Tuning a minibinder against phosphomannose isomerase

The target, from a bacterial phosphomannose isomerase: MGWYDSVDMGGRFQVKRICVNPGASLSLQMHHHRAEHWIVVSGTAQVTCNEKTFLLTENQSTYIPITSVHRLANPGKIPLEIIEVQSGSYLGEDDIERFDDVYGRAEHANEAKIAR

The starting design, a 69-residue minibinder: MRRRITDEQAQRIADSFARYYRSRGARVNLVPLPDPDGGRLFILFVDDRDIVVLIILDDGEVRPAVFRR

Predicted complex (target, then binder):
Amino acid sequence: MGWYDSVDMGGRFQVKRICVNPGASLSLQMHHHRAEHWIVVSGTAQVTCNEKTFLLTENQSTYIPITSVHRLANPGKIPLEIIEVQSGSYLGEDDIERFDDVYGRAEHANEAKIAR
Amino acid sequence: MRRRITDEQAQRIADSFARYYRSRGARVNLVPLPDPDGGRLFILFVDDRDIVVLIILDDGEVRPAVFRR
């Protein structure tokens, strides 16, 4: 699956480093109170944002607006690593709705590991 | 409450970080990240090794986060 590491940047911002294993996908999800930026460190990201699906490669980035329905997936053969910058008035981990497990995959969110 | 810094002031702060790394011999690509509040998030790609997220707060304070590839 994947993992992440989190850095708190002053209340309205949080920075995470997220790793998604080859062929894996995080859940389709939405947040009511935060926006996100995703920056690809290595690998290839398949990004779904509302009605659009597109690829990002190393050093490319995208903006995920508040309330947009989005998903991060790794279609490649190497680990996908991104930096996620969250911004908003509330950054709690309980601010999430998940949508993509009509077929039984709702609980396959990323694995968290401590990484430096 | 003090007035918030302008987008132009934030860009100048980000430029100064890029200049610092370049003065130490690094190749730097500075990329502003689009943001609905305007002009406060930047990424520096430093050589092929470090990625620096710059968050510039409303008062001009900078919160850098450094990631090694």

The site lies mostly on the target's β-strands. Its Met9, Phe13, Val15, Ile39, Val41, Ile83 and Val85 offer hydrophobic surface, while Arg12, Arg17, His37, Glu58, Asn59, Tyr63 and Ser87 supply polar groups. The binder meets them with its second, third and fourth strands, a loop spanning residues 33 to 37, and its C-terminal residue. Every structure and every effect on binding described here comes from computation, not experiment. Each step is compared with the baseline, the best design so far.

Step 1. The R68P variant loses a great deal of predicted affinity. Binder Arg68, in the fourth strand, makes a backbone hydrogen bond to target Arg17. Proline keeps that bond, but the neighbouring Arg69 loses its hydrogen bond to the backbone of target Val41. Proline's ring restricts the main chain and may leave the binder's tail poorly placed.

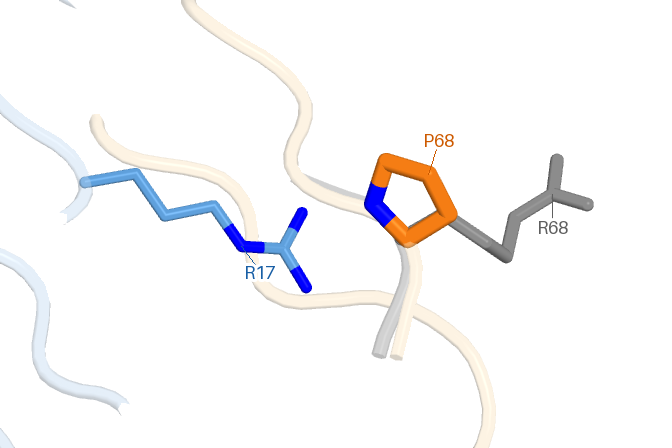
R68P beside target Arg17, with the old side chain in gray, the new one in orange and the target in blue. The close-ups each come from a single predicted structure, whose polar contacts are dashed; some don't hold up in repeat predictions, and the text doesn't count them.

Step 2. With R69A, modelled binding drops sharply. Binder Arg69 lies against target Val41, hydrogen-bonds to its backbone and to Asn59, and forms a salt bridge with Glu58. Alanine has neither the reach nor the charge for this, and the variant cannot be placed reliably on the target, suggesting that this terminal residue is an anchor.

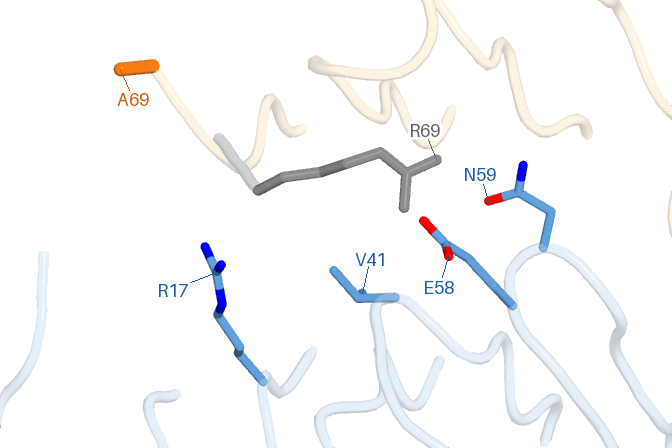
R69A, laid onto the baseline's pose, with target Arg17, Val41, Glu58 and Asn59.

Step 3. Against the baseline, L57H+R69A loses heavily on predicted affinity. Binder Leu57, in the third strand, normally touches target Phe13, but this variant's binding position is uncertain. Since R69A alone does similar damage, we learn little about the histidine.

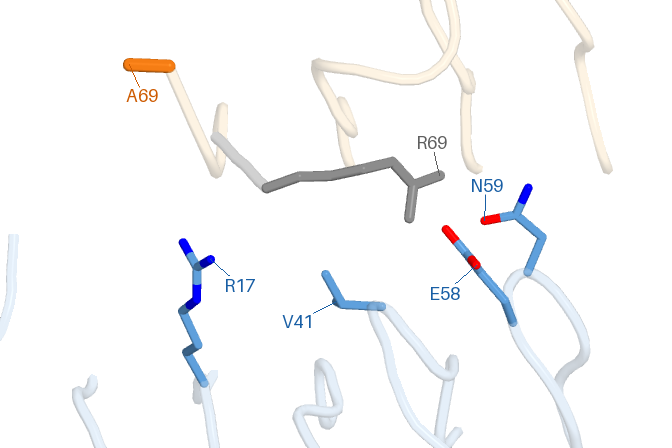
R69A from the double variant, overlaid on the baseline's pose near target Arg17, Val41, Glu58 and Asn59.

Step 4. The F45E variant gives up much of its computed affinity. Binder Phe45, in the second strand, rests against target Ile39 and Asn59, and glutamate keeps only the Asn59 contact. A carboxylate is costly to strip of water and is probably a poor cover for the hydrophobic isoleucine.

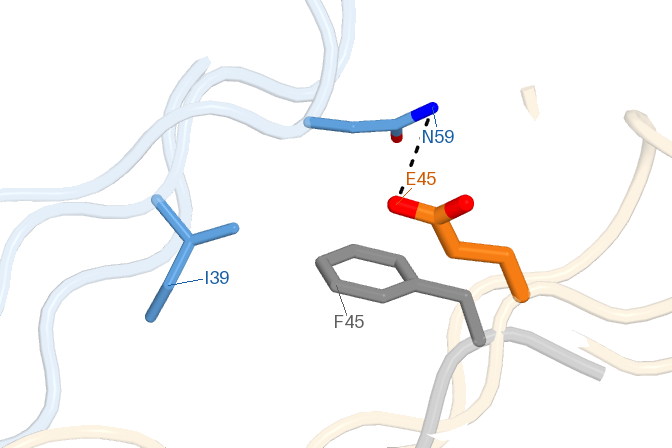
F45E with target Ile39 and Asn59.

Step 5. With F45Q, predicted binding falls steeply. Glutamine also meets target Asn59 and misses Ile39, and a new contact between binder Asp35 and target His37 does not compensate. Because glutamine is neutral, charge alone is unlikely to explain the previous step; the common thread is lost hydrophobic packing.

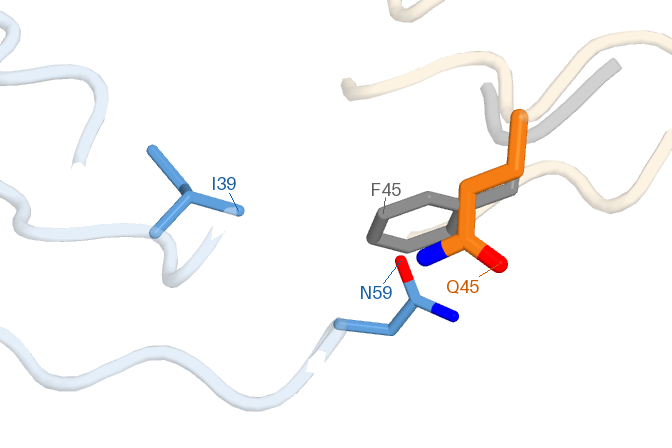
F45Q with target Ile39 and Asn59.

Step 6. F45N trails the baseline by a wide margin in modelled affinity. The shorter asparagine leaves target Ile39 and only grazes Asn59. This again suggests that binder position 45 needs enough nonpolar surface to span both.

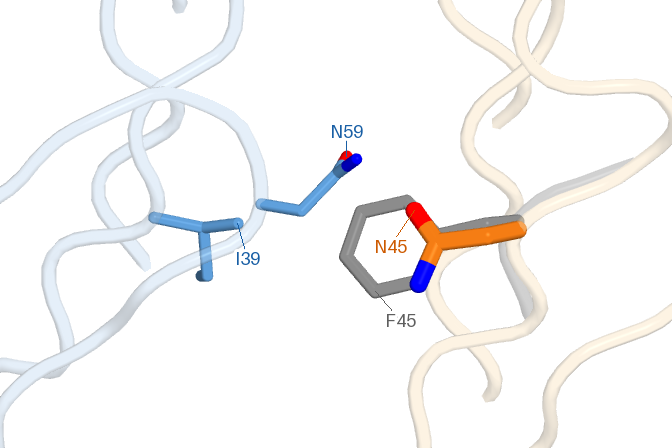
F45N with target Ile39 and Asn59.

Step 7. The R69E variant suffers a large loss of predicted affinity. No dependable bound arrangement emerges, so the explanation must come from the old contacts. Glutamate would bring a negative charge toward target Glu58, and its side chain cannot donate the hydrogen bond that arginine gives to the backbone of target Val41.

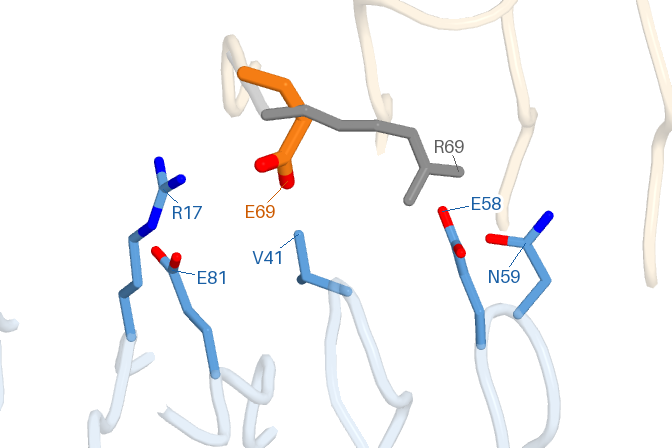
R69E, superimposed on the baseline's pose, with target Arg17, Val41, Glu58, Asn59 and Glu81.

Step 8. With D35K+A65G, computed binding drops a long way. In the baseline, the binder's loop residue Asp35 only brushes target His37 and Ser87, while Ala65 in the fourth strand sits against target Met9. The variant's placement is unreliable. Glycine removes a methyl group and tends to loosen strands, and lysine reverses a charge, so either could be responsible.

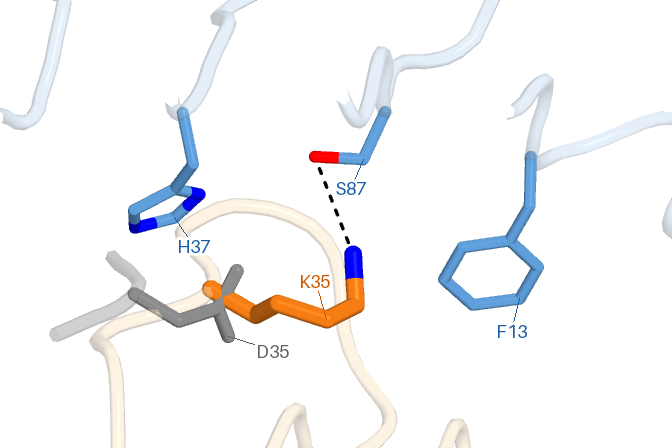
D35K with target Phe13, His37 and Ser87.

Step 9. Against the baseline, L33Y+F45Y loses badly on predicted affinity. Binder Leu33 ordinarily contacts target His37, and Phe45 covers target Ile39 and Asn59. The tyrosines add bulk and hydroxyl groups that may not be accommodated, but the complex is too uncertain to show this or to tell the two substitutions apart.

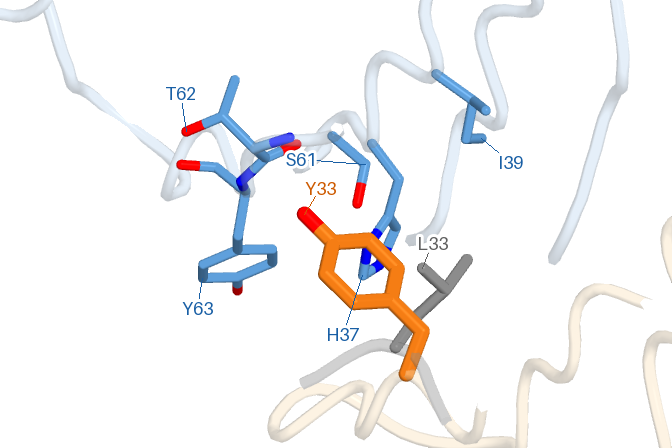
L33Y with target His37, Ile39, Ser61, Thr62 and Tyr63.

Step 10. The D35Q variant gains predicted affinity. Where binder Asp35 hardly reached the target, Gln35 lies against Phe13 and hydrogen-bonds to Ser87, although binder Leu41 gives up its own contact with Phe13. The longer, neutral side chain seems suited to a spot with both an aromatic ring and a hydroxyl. D35Q is carried forward into the baseline.

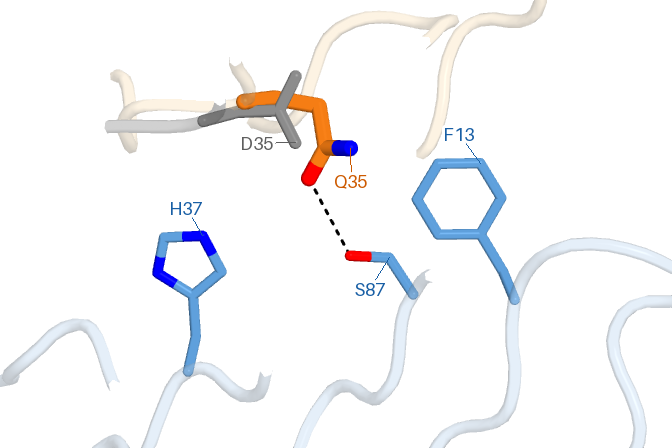
D35Q with target Phe13, His37 and Ser87.

Step 11. With P36T+F45W, modelled binding drops. In the binder's loop, Pro36 rested on target Tyr63, whereas Thr36 meets Phe13; binder Gln35 loses that ring and Leu41 regains it. Trp45 still touches target Ile39 and Asn59, but binder Val53 parts from target Val85, and Arg69 loses its bond to the backbone of target Val41. Either substitution could lie behind these shifts.

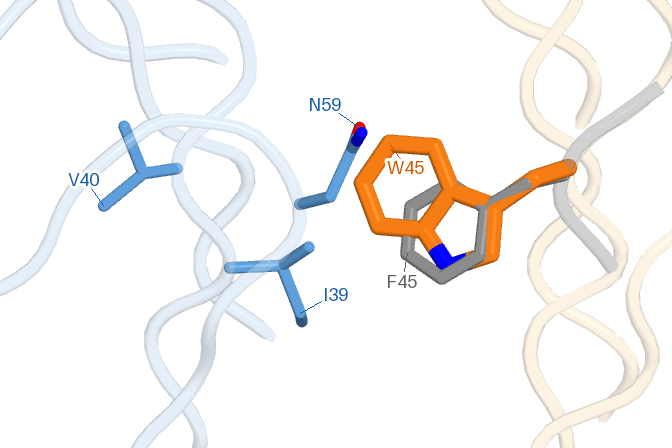
F45W from the double variant, with target Ile39, Val40 and Asn59.

Step 12. Q35D+I55V falls behind the baseline on computed affinity. Restoring aspartate removes the glutamine's contacts with target Phe13 and Ser87, though binder Leu41 returns to Phe13. In the third strand, Val55 touches target Met9 and Phe13 just as isoleucine did. Undoing D35Q could account for the loss, leaving the valine's effect unresolved.

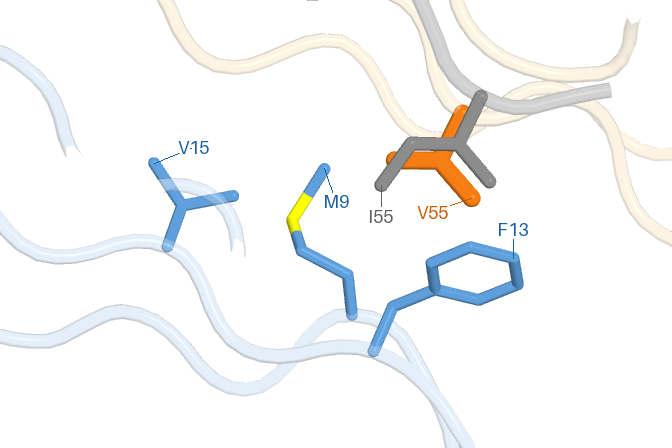
I55V with target Met9, Phe13 and Val15.

Step 13. The F45H+F67W variant sheds much of its predicted affinity. Binder Phe67, in the fourth strand, normally sits among target Val15, Arg17 and Ile83. Tryptophan may be too large there, and His45 may be too polar for target Ile39, but there is no trustworthy bound structure against which to check either idea.

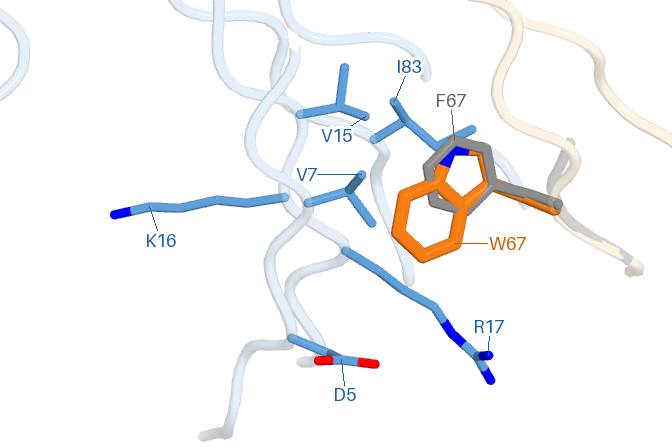
F67W among target residues including Val7, Val15, Arg17 and Ile83.

Step 14. With V53N+F67L, expected binding weakens greatly. In the baseline, binder Val53 in the third strand contacts target Val15, Ile83 and Val85, sharing a hydrophobic patch with Phe67. Asparagine brings a polar group to this patch and leucine offers less surface than the ring. Both could contribute, and the variant's position on the target is unclear.

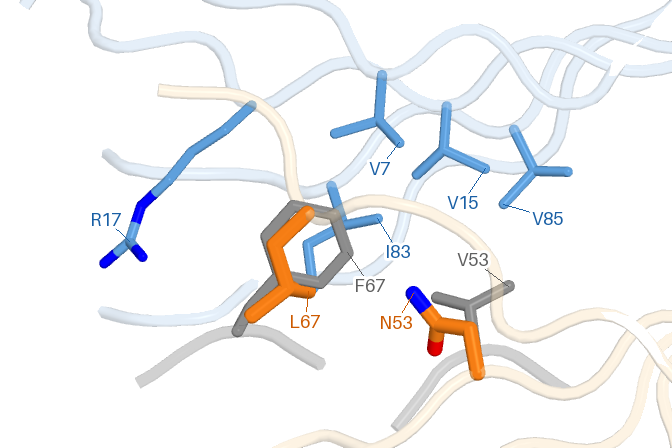
V53N+F67L, laid onto the baseline's pose, with target Val7, Val15, Arg17, Ile83 and Val85.

Step 15. Against the baseline, D37E wins on predicted affinity. The binder's loop residue Asp37 formed a salt bridge with target Arg12 in the starting design, but makes only glancing contact in the present baseline. Glu37 makes a backbone hydrogen bond to Arg12, settles against target Ala35 and Tyr63, and hydrogen-bonds to Tyr63. Binder Gln35 also gains a hydrogen bond to target His37. The charge is unchanged, so the extra reach of one methylene group is the likely benefit. D37E joins the baseline.

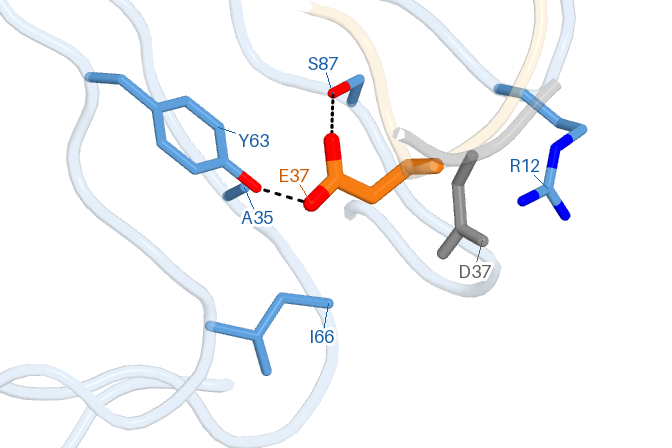
D37E with target Arg12, Ala35, Tyr63, Ile66 and Ser87.

Step 16. The F45W variant loses a large share of its modelled affinity. Tryptophan retains the contacts with target Ile39 and Asn59, yet binder Gln35 loses its bond to target His37 and Arg69 no longer lies against target Val41. The larger ring may nudge the binder out of position, which would mean that fit matters here as well as hydrophobicity.

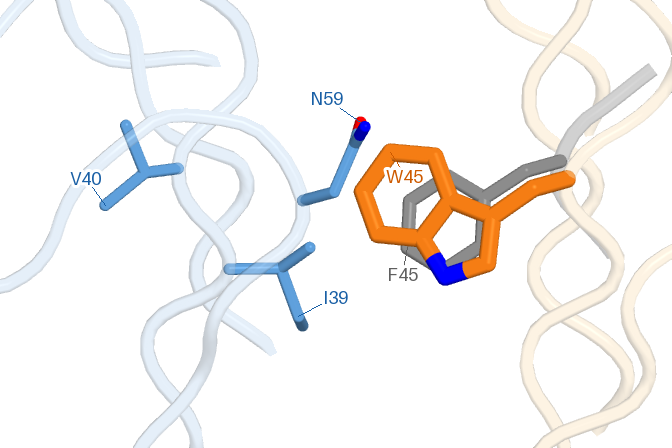
F45W with target Ile39, Val40 and Asn59.

Step 17. With R40F+P64E, predicted binding rises. Binder position 40, in the second strand, has no persistent target contact before or after, and position 64, in the fourth, only skims target Met9 either way. The contacts do not explain the gain. Removing a proline from a strand might help the binder's own fold, but neither substitution is tested alone. Both are carried forward.

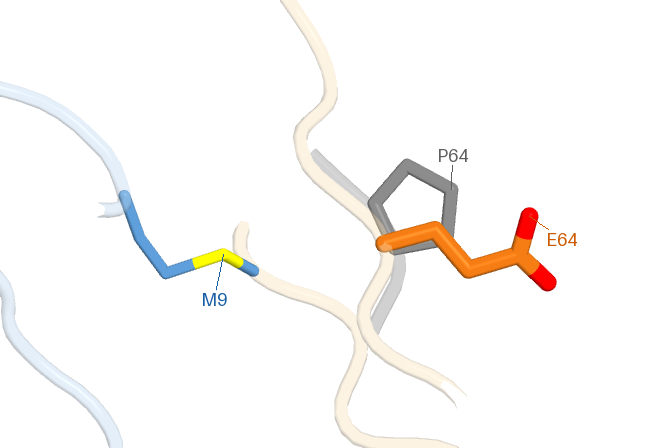
P64E with target Met9.

Step 18. Against this baseline, F45E loses heavily on computed affinity. As in step 4, glutamate touches target Asn59 but not Ile39, and here binder Gln35 also loses its hydrogen bond to target His37. The changes elsewhere apparently have not made the phenyl ring dispensable.

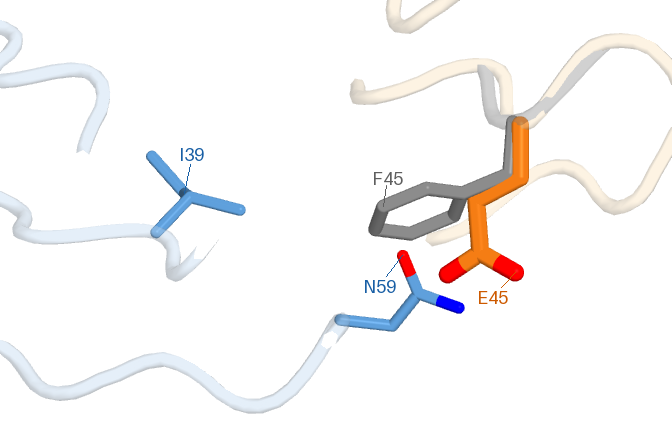
F45E beside target Ile39 and Asn59.

The best design overall is D35Q+D37E+R40F+P64E, which is predicted to bind far better than the starting design and has a confidently modelled interface.

Its sequence: MRRRITDEQAQRIADSFARYYRSRGARVNLVPLPQPEGGFLFILFVDDRDIVVLIILDDGEVREAVFRR

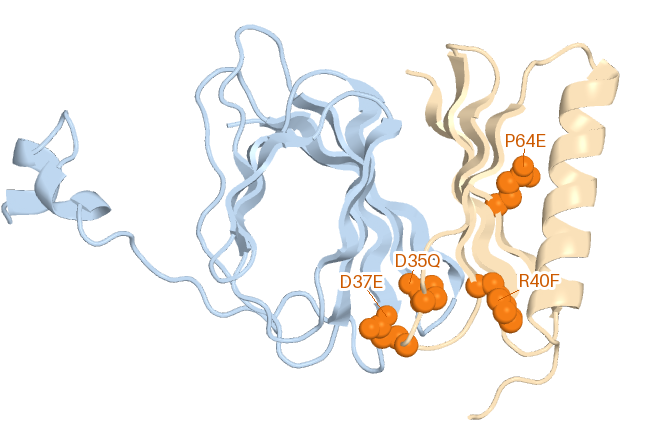
The whole final complex, with the target in pale blue, the binder in pale orange and the side chains changed by D35Q+D37E+R40F+P64E as orange spheres.

For this target, the predictions favor a binder that presents a hydrophobic face on its strands. Binder Leu41, Ile43, Ile51, Val53, Ile55, Leu57, Ala65 and Phe67 cover the target's nonpolar surface, although none is probed by a single substitution. The evidence is firmer at binder position 45, where phenylalanine against target Ile39 and Asn59 is preferred to both polar side chains and the bulkier tryptophan. It is also firm at position 69, where arginine ties together target Val41, Glu58 and Asn59.

In the binder's loop, the predictions favor polar side chains longer than aspartate: glutamine at 35 to reach target Phe13, His37 and Ser87, and glutamate at 37 to engage target Arg12, Ala35, Tyr63 and, in the final design, Ser87. Binder Phe40 and Glu64 are favored as a pair, for reasons the interface does not reveal. The changes to avoid, by the same predictions, are proline at 68, removing or reversing the charge at 69, replacing Phe45 and, more tentatively, making the hydrophobic face smaller or more polar.